Design review of a nanobody against a Lactobacillaceae phospholipid-binding protein

The surface this nanobody covers on its target, a phospholipid-binding protein from Lactobacillaceae, is made mostly of loops, with a short stretch of helix. It mixes acidic and polar side chains with prolines, a tryptophan and exposed backbone. All structures and outcomes here are computed, and none was measured.

Target sequence: MQISVPLNDHQLLDDRFGKYATEMIADHPVRSFPITITDAPANTQAFALSFIDYDAVPVSGFAWIHWLATDIPGDWHTIPENASQELAGQFIQGNNSNAGGLVNGNPNITTGYVGPQPPDQTHQYTLVVYALDQPLKLTPGFWYNEFRRAVAEHTLAQATLELPSRA

Starting nanobody: EVQLVESGGGLVQPGGSLTLSCAASGSTSSIKSMAWYRQAPGKKRELVAGINGFGVPYYMDSVKGRFTISRDNAKNSVYLQMNSLRAEDTAVYYCAALTTRDGEPVLYWGQGTLVTVSS

Folding the sequences together gives this model.
């Protein structure tokens, strides 16, 4: 199984998905990038994904969770641009790190996609897509600890992509 | 191709209740999930409630505990039970159905039904 995300001419995640986006909620980018999925296992019933900044650890002390989603229809070849907002009720989305008790983020940006805003330098944001043998049926607004355990029980295949986003 | 027809809109007092219905016709076996959106004058269309193909409901925060979405697959219909209605719930409500065509998501829209909550 392979995944792809279009990058710009500088091999970076396009500005509309990150720090320099014009579409913002509470000063955070909210337009999710498109993801193409190829060669998923034939028995795939659903997809899940995580989008995490591990380069945030030297900055904040934590890996930063930007997007968690599951129960994405298993016959999709594309998760379309802005699916996090436009299709929010059509698959299940979890809490990003803005929901964390130590962050106490704006409630309008605590679930779904919140894009990269690296404060210091280009960060590599890790996208993982999981092909699942059954839907996870997690409660909307689930947390990463719940996600990682449920995904581990049902993964048929996974694909990983590093997405650089400029400071 | 999927056609969606909403019904059940109308004028109601604050604190009142309405049930919206949406009937799907055409290629209904291709429907993956269904949802209700709304658009108030001068505002962007927003998701109100959705129910995915696995039966998991989603609600926007401002309607949780007041609205209930349900789906009848045998009738290819989705319903929105709206209780404890407020003036800010006034909008045109749109039914949407998500399908998949050749691995691509395709979203179909109804024409909308007006809900007016007026004291």
């Amino acid at each position: 199984m392979q995944i792809s995300v279009p990058l710009n001419d500088h091999q970076l995640l396009d500005d509309r998905f990150g720090k320099y986006a014009t579409e913002m909620i509470a000063d955070h980018p909210v337009r999710s990038f498109p993801i193409t999925i190829t060669d998923a296992p034939a028995n795939t019933q659903a997809f899940a994904l995580s989008f995490i900044d591990y380069d945030a650890v030297p900055v904040s002390g934590f890996a930063w969770i930007h997007w968690l989603a599951t129960d994405i229809p298993g016959d999709w070849h594309t998760i379309p641009e802005n699916a996090s907002q436009e299709l929010a009720g059509q698959f299940i989305q979890g809490n990003n790190s803005n929901a964390g008790g130590l962050v106490n983020g704006n409630p309008n940006i605590t679930t779904g996609y919140v894009g990269p805003q690296p404060p210091d330098q280009t960060h590599q944001y890790t996208l993982v897509v999981y092909a699942l043998d059954q839907p996870l049926k997690l409660t909307p607004g689930f947390w990463y600890n719940e996600f990682r355990r449920a995904v581990a029980e049902h993964t048929l295949a996974q694909a990983t992509l590093e997405l650089p986003s400029r400071a | 191709e999927v056609q969606l027809v909403e019904s059940g809109g109308g004028l109601v007092q604050p604190g009142g209740s309405l049930t919206l219905s949406c009937a799907a016709s055409g290629s209904t076996s291709s429907i993956k999930s269904m949802a209700w959106y709304r658009q108030a004058p001068g505002k962007k269309r927003e998701l109100v409630a959705g129910i995915n193909g696995f039966g998991v409901p989603y609600y926007m925060d401002s309607v949780k505990g007041r609205f209930t979405i349900s789906r009848d697959n045998a009738k290819n219909s989705v319903y929105l039970q709206m209780n404890s209605l407020r003036a800010e719930d006034t909008a045109v409500y749109y039914c949407a159905a998500l399908t998949t065509r050749d691995g691509e998501p395709v979203l179909y829209w109804g024409q909308g039904t007006l809900v007016t909550v007026s004291s």

Numbering runs sequentially along each chain and follows no antibody scheme. At the start, the binder's CDR1 pairs Lys32 with target Asp75 and Ser33 with target Gln90. CDR2 covers a patch that includes target Asp71, Ile92 and Pro135, while CDR3 follows the target loop from Asp75 to Pro80. Framework residues Tyr37 and Leu47 meet the target between Glu86 and Gly89. Each candidate carries substitutions in the binder and is compared with the reference, the best design up to that point.

The first candidate, p.Lys32Gln in CDR1, is computed to be neutral. The lysine's salt bridge to target Asp75 gives way to hydrogen bonds with target Asp75 and Trp76 and packing against Pro73. These neutral contacts may compensate for the lost charge pair. The starting design remains the reference.

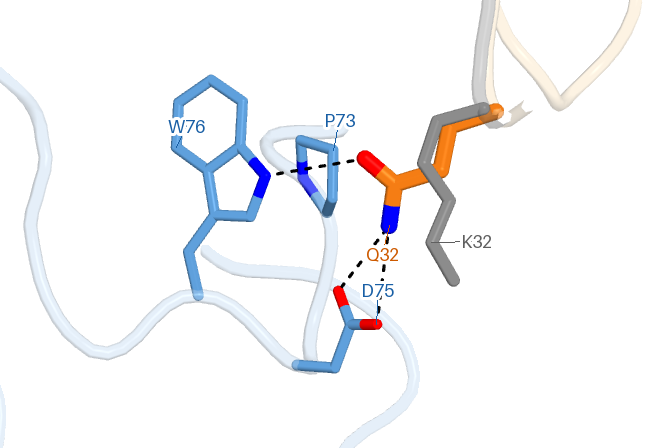
Binder p.Lys32Gln beside target Pro73, Asp75 and Trp76, with the old side chain gray, the new one orange and target residues blue. Only one of the repeated predictions is pictured each time, with dashes for its possible hydrogen bonds; the text goes by what most predictions agree on, which may be fewer bonds.

Combining p.Gly50Tyr and p.Pro57Ile in CDR2 is predicted to impair binding. Tyr50 lies against target Gly89, while Ile57 finds no lasting contact. Binder Tyr58 shifts from target Gly89 to Pro140, binder Ser33 stops packing against target Gln90, and binder Tyr37 loses its hydrogen bond to the target Glu86 backbone. The added ring may crowd its neighbors, and neither substitution is kept.

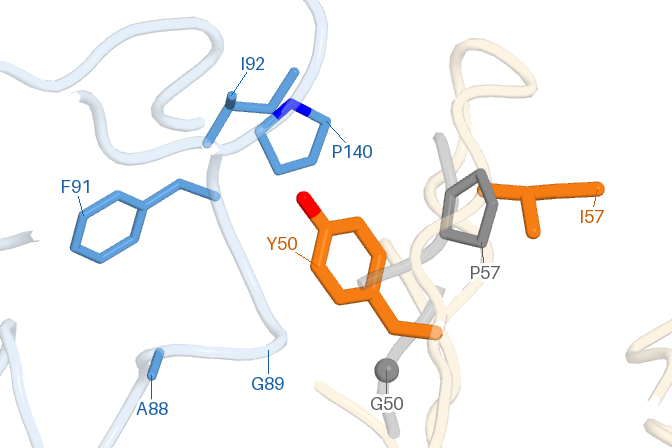
Binder p.Gly50Tyr and p.Pro57Ile with target Gly89, Phe91 and Pro140.

With p.Asn52His in CDR2, the modelled interaction gets weaker. Asn52 only grazes target Asp71, Gly89, Gln90 and Ile92, whereas histidine rests against Gln90, and binder Tyr58 gains target Ala88. The added contacts do not explain the loss, though the ring may fit this space poorly. Asn52 stays.

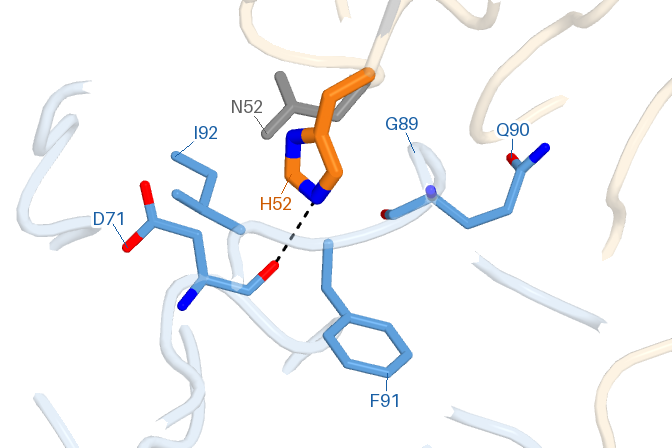
Binder p.Asn52His among target Asp71, Gln90 and Ile92.

The pair p.Lys32His and p.Pro57Val leaves predicted binding about the same. His32 replaces the salt bridge to target Asp75 with a hydrogen bond and leans on target Pro73, much as glutamine does. Val57, like proline, only brushes target Pro140. The reference is unchanged.

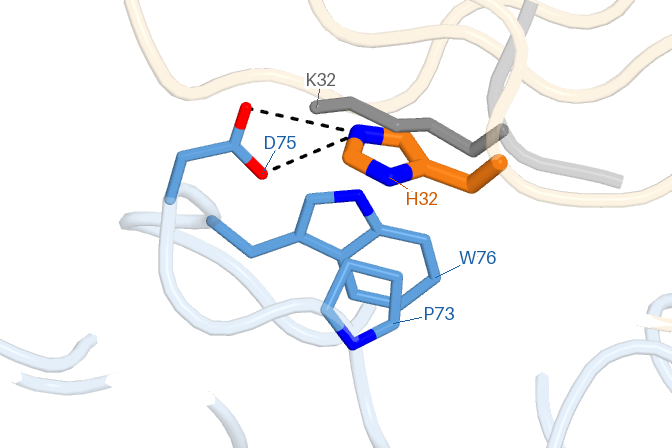
Binder p.Lys32His near target Pro73, Asp75 and Trp76.

A candidate with p.Lys32Arg and p.Pro105Phe is less likely to bind, by the model. It cannot be placed reliably on the target, so its contacts are unknown, and it is set aside. In the reference, Pro105 sits against target Trp76 and Pro80. Phenylalanine there could disturb the shape of CDR3, but its effect is not isolated.

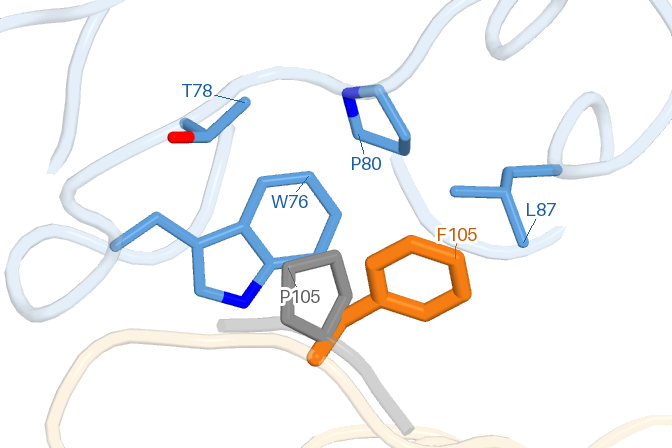
Binder p.Pro105Phe with target Trp76, Pro80 and Leu87.

In CDR3, p.Asp102His with p.Gly103Ser gives a predicted loss. Position 102 gives up its faint contact with target His77. Ser103 keeps the main-chain hydrogen bond to that histidine, packs against it and adds a bond to the target Asp75 backbone. The contacts do not account for the result; perhaps the turn prefers glycine's flexibility. Both substitutions are dropped.

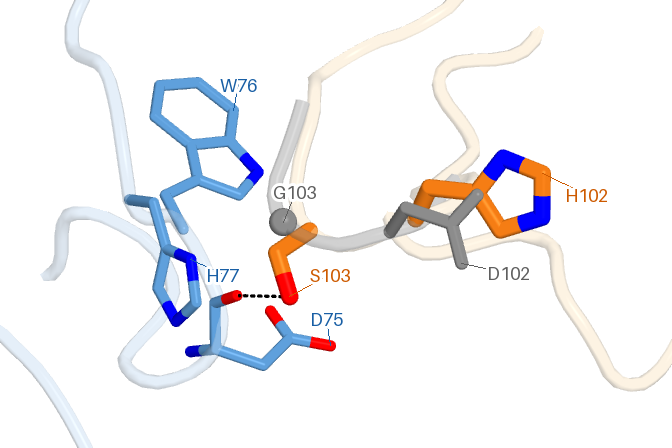
Binder p.Asp102His and p.Gly103Ser beside target Asp75, Trp76 and His77.

Together, p.Phe54Trp and p.Tyr58Thr in CDR2 are predicted to improve binding. Trp54 keeps phenylalanine's contacts with target Asp71 and Pro135 and also reaches Lys137, whose long aliphatic stem can suit a broad ring. The smaller Thr58 rests on target Pro140, where tyrosine rested on Gly89. Either change could contribute, and both enter the reference.

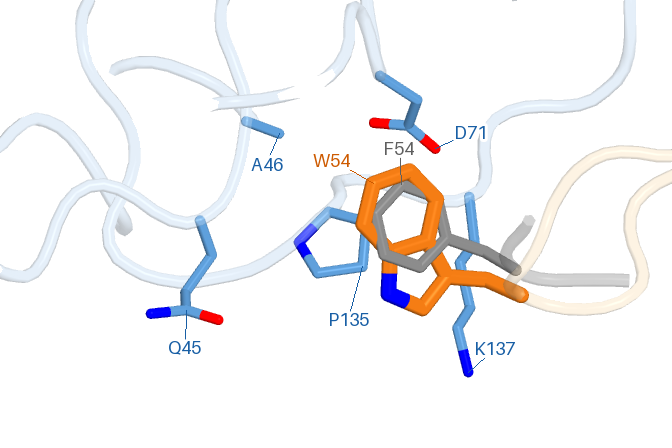
Binder p.Phe54Trp with target Asp71, Pro135 and Lys137.

The combination of p.Trp54Tyr and p.Val56Asn is computed to be strongly unfavorable. No dependable complex emerges, and the candidate is discarded. In the reference, Val56 nestles among target Ile92, Lys137 and Pro140. A polar amide would plausibly suit that largely nonpolar contact badly, especially while the ring at 54 shrinks.

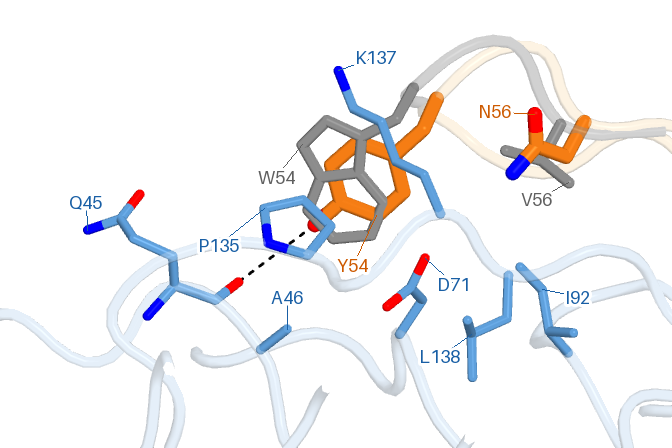
Binder p.Trp54Tyr and p.Val56Asn near target Asp71, Ile92, Pro135 and Lys137.

Pairing p.Met34Tyr in CDR1 with p.Pro57Leu in CDR2 brings a predicted gain. Both positions remain marginal, Tyr34 near target Gly89 and Gln90, and Leu57 near target Pro140. Elsewhere, binder Pro105 gains target Leu87, while binder Lys32 and Ser33 lose packing against target Pro73 and Gln90, respectively. The contacts offer no clear cause, so the effect may be indirect. Both substitutions are carried forward.

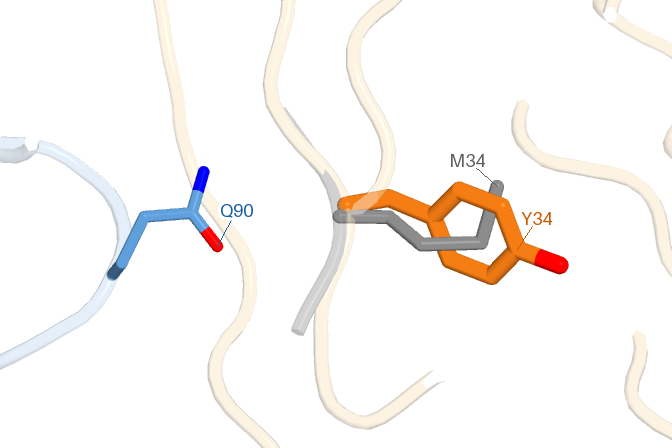
Binder p.Met34Tyr beside target Gln90.

With p.Gly50Tyr and p.Asp102Thr, the modelled interaction gets much weaker. The binder has no trustworthy placement, and the reference stands. The original residues only skim target Gly89 and His77, respectively. Tyrosine at 50 again accompanies a loss, which suggests limited room there, although position 102 also changes in an earlier losing pair.

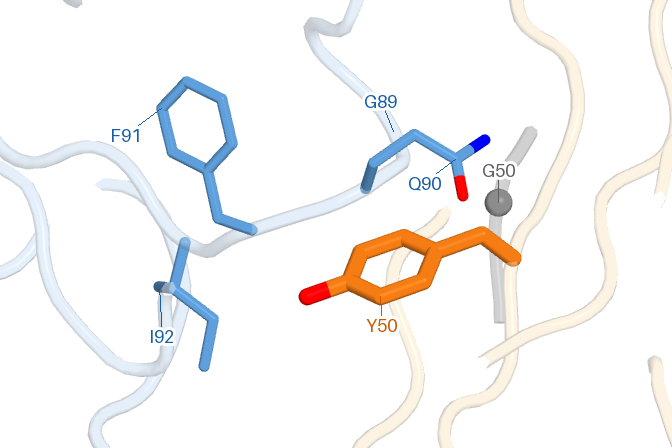
Binder p.Gly50Tyr with target Gly89, Gln90, Phe91 and Ile92.

On its own, p.Asn52Thr is computed to be favorable. In place of asparagine's glancing contacts with target Asp71, Gln90 and Ile92, threonine packs against target Phe91, and binder Tyr37 gains packing with target Glu86. A compact, branched side chain bearing a methyl group seems to fit here better than either the amide or histidine's ring. Thr52 joins the reference.

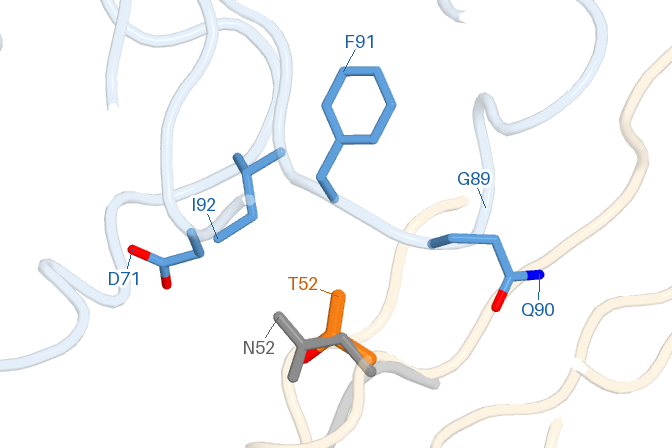
Binder p.Asn52Thr among target Gln90, Phe91 and Ile92.

The candidate carrying p.Ser33Phe and p.Pro105Ala shows a large predicted loss. Its position on the target is uncertain, and it is not kept. Phenylalanine removes the hydroxyl suited to bonding with target Gln90, and alanine removes the ring that lies against target Trp76, Pro80 and Leu87. Either could be responsible.

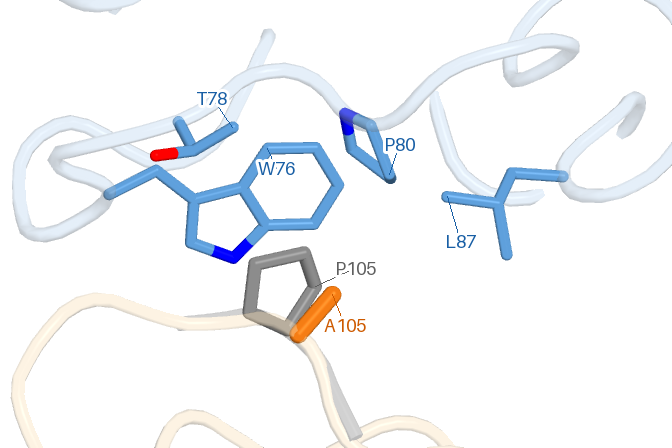
Binder p.Pro105Ala with target Trp76, Pro80 and Leu87.

Introducing p.Ser33Tyr and p.Gly103Leu makes the nanobody far less likely to bind, by the model. Again no reliable bound arrangement is found, and the reference holds. Both substitutions put bulk where a small residue forms a hydrogen bond, Ser33 with target Gln90 and Gly103 with the target His77 backbone, so crowding is a reasonable inference.

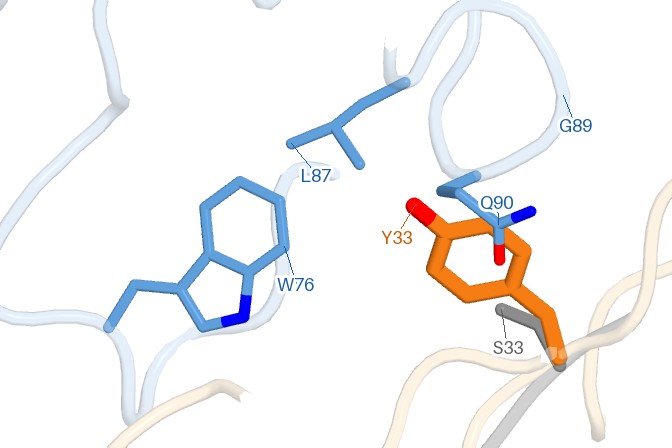
Binder p.Ser33Tyr, with the variant laid onto the earlier design's pose, near target Trp76, Leu87 and Gln90.

Restoring the starting residues through p.Thr52Asn and p.Trp54Phe is predicted to impair binding. Position 52 lets go of target Phe91, and binder Tyr37 no longer packs against target Glu86. Phe54 retains target Ala46, Asp71 and Pro135 but falls short of Lys137. The result agrees with the earlier benefit of threonine alone, and Thr52 and Trp54 stay.

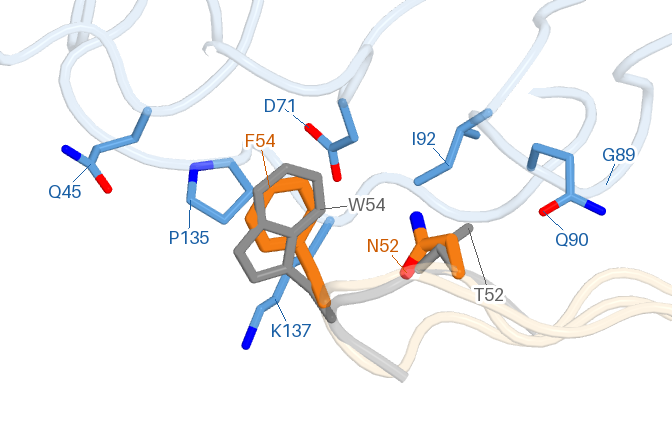
Binder p.Thr52Asn and p.Trp54Phe with target Asp71, Gln90, Pro135 and Lys137.

For p.Leu57Val with p.Gly103Pro, the outcome is a large predicted loss. Val57 stays at the fringe of target Pro140, but Pro103 loses the main-chain hydrogen bond to target His77. Proline has no backbone NH and restricts the turn, making it the likelier cause. The salt bridge from binder Lys44 to target Glu23 also disappears, as does the packing of binder Tyr37 and Thr52. Neither substitution is retained.

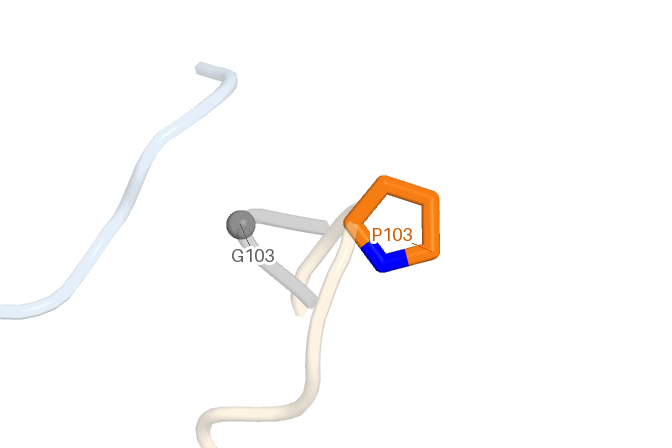
Binder p.Gly103Pro, with the old binder laid onto the new pose and no target residue close enough to draw.

The CDR2 pair p.Gly50Ser and p.Trp54Tyr is computed to be unfavorable. Ser50 hydrogen-bonds to the target backbone at Gly89, and Tyr54 does so at Gln45 and Gly74 while trading target Lys137 for Pro73. However, binder Tyr37 and Leu107 lose their packing against the target helix at Glu86 and Leu87. The new polar bonds may not repay those losses, and the reference is kept.

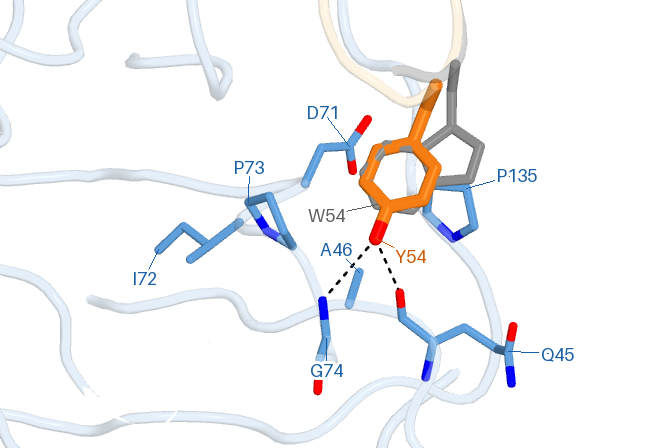
Binder p.Trp54Tyr among target Gln45, Asp71, Pro73 and Gly74.

With p.Lys32Arg and p.Trp54Phe, the modelled interaction is essentially unchanged. Arg32 preserves the salt bridge to target Asp75 and adds packing with Pro73. Phe54 loses target Lys137, while binder Thr52 gains target Gln90. Both substitutions may be harmless, or their effects may cancel. The reference keeps Lys32 and Trp54.

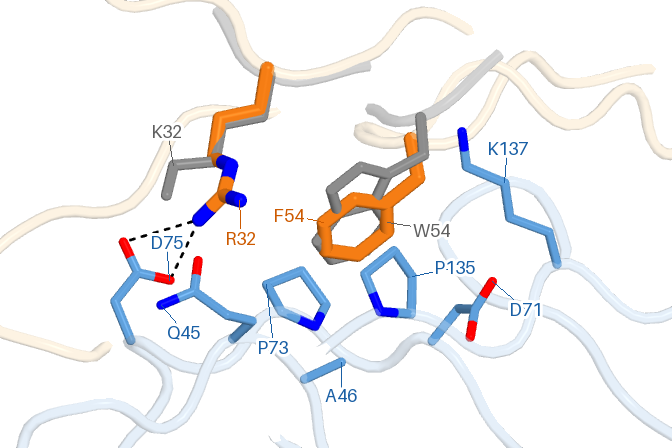
Binder p.Lys32Arg and p.Trp54Phe with target Pro73, Asp75, Pro135 and Lys137.

A candidate with p.Tyr34Lys and p.Gly55Asp is more likely to bind, by the model. Lys34 hydrogen-bonds through its backbone to target Gln90, while Asp55, like glycine, has no persistent target contact. Binder Ser33 gains packing with target Gln90 and a bond to its backbone, and binder Lys32 regains target Pro73. In exchange, binder Tyr37 leaves target Glu86 and binder Thr52 leaves target Phe91. Neither new charge forms a salt bridge with the target, so closer seating of CDR1 may explain the gain. Both substitutions are adopted.

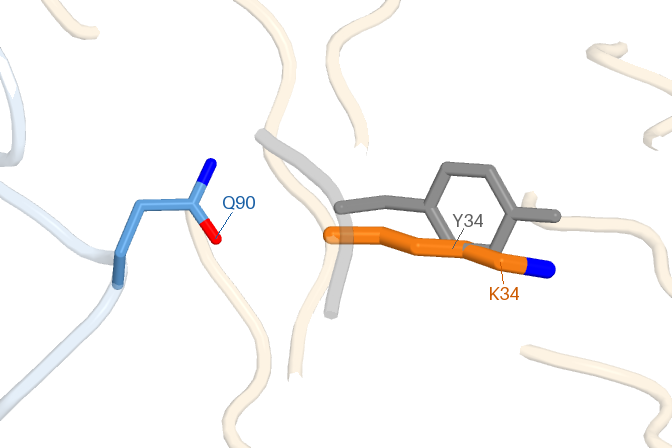
Binder p.Tyr34Lys beside target Gln90.

That candidate is the best design overall: EVQLVESGGGLVQPGGSLTLSCAASGSTSSIKSKAWYRQAPGKKRELVAGITGWDVLTYMDSVKGRFTISRDNAKNSVYLQMNSLRAEDTAVYYCAALTTRDGEPVLYWGQGTLVTVSS

It differs from the start by p.Met34Lys, p.Asn52Thr, p.Phe54Trp, p.Gly55Asp, p.Pro57Leu and p.Tyr58Thr. Its predicted binding is far better, and its interface is modelled with confidence.

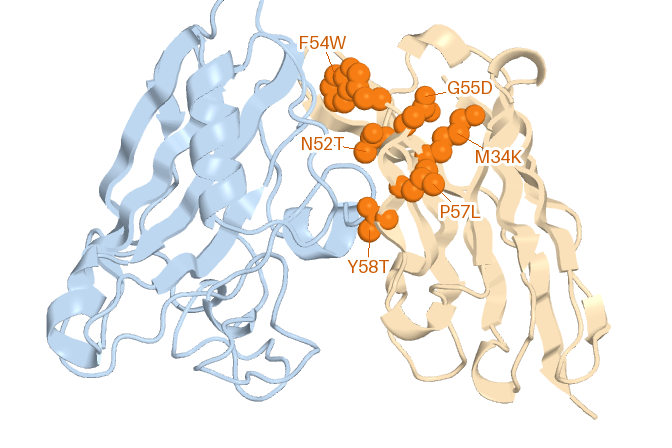
The whole final complex, with the target pale blue, the binder pale orange and side chains that differ from the start as orange spheres.

On this target, the predictions favor a binder that holds both the Asp75 to Pro80 loop and the region around Gln90. Binder position 32 needs a polar partner for target Asp75, though not necessarily a charged one. In CDR3, Leu98, Thr100 and Pro105 cover target Trp76, Gly103 pairs with the target His77 backbone, Glu104 bonds to target Thr78, and Leu107 meets target Leu87. Target Gln90 is held by the binder's small Ser33, the backbone of Lys34 and framework Tyr37. Framework Lys44 adds a salt bridge to target Glu23, and framework Leu47 covers target Ala88 and Gly89.

In CDR2, the predictions favor threonine at 52, the only gain traced to a single substitution, along with an aromatic ring at 54, nonpolar valine at 56 and threonine at 58. Tryptophan reaches target Lys137 from position 54, although phenylalanine appears tolerable. The predictions argue against bulk at binder positions 33 and 50, histidine at 52, tyrosine at 54, asparagine at 56, and replacing Asp102, Gly103 or Pro105. Most of these cautions come from paired substitutions and remain inferences, but they suggest preserving the binder's small residues and its CDR3 turn even where a larger side chain would add contacts.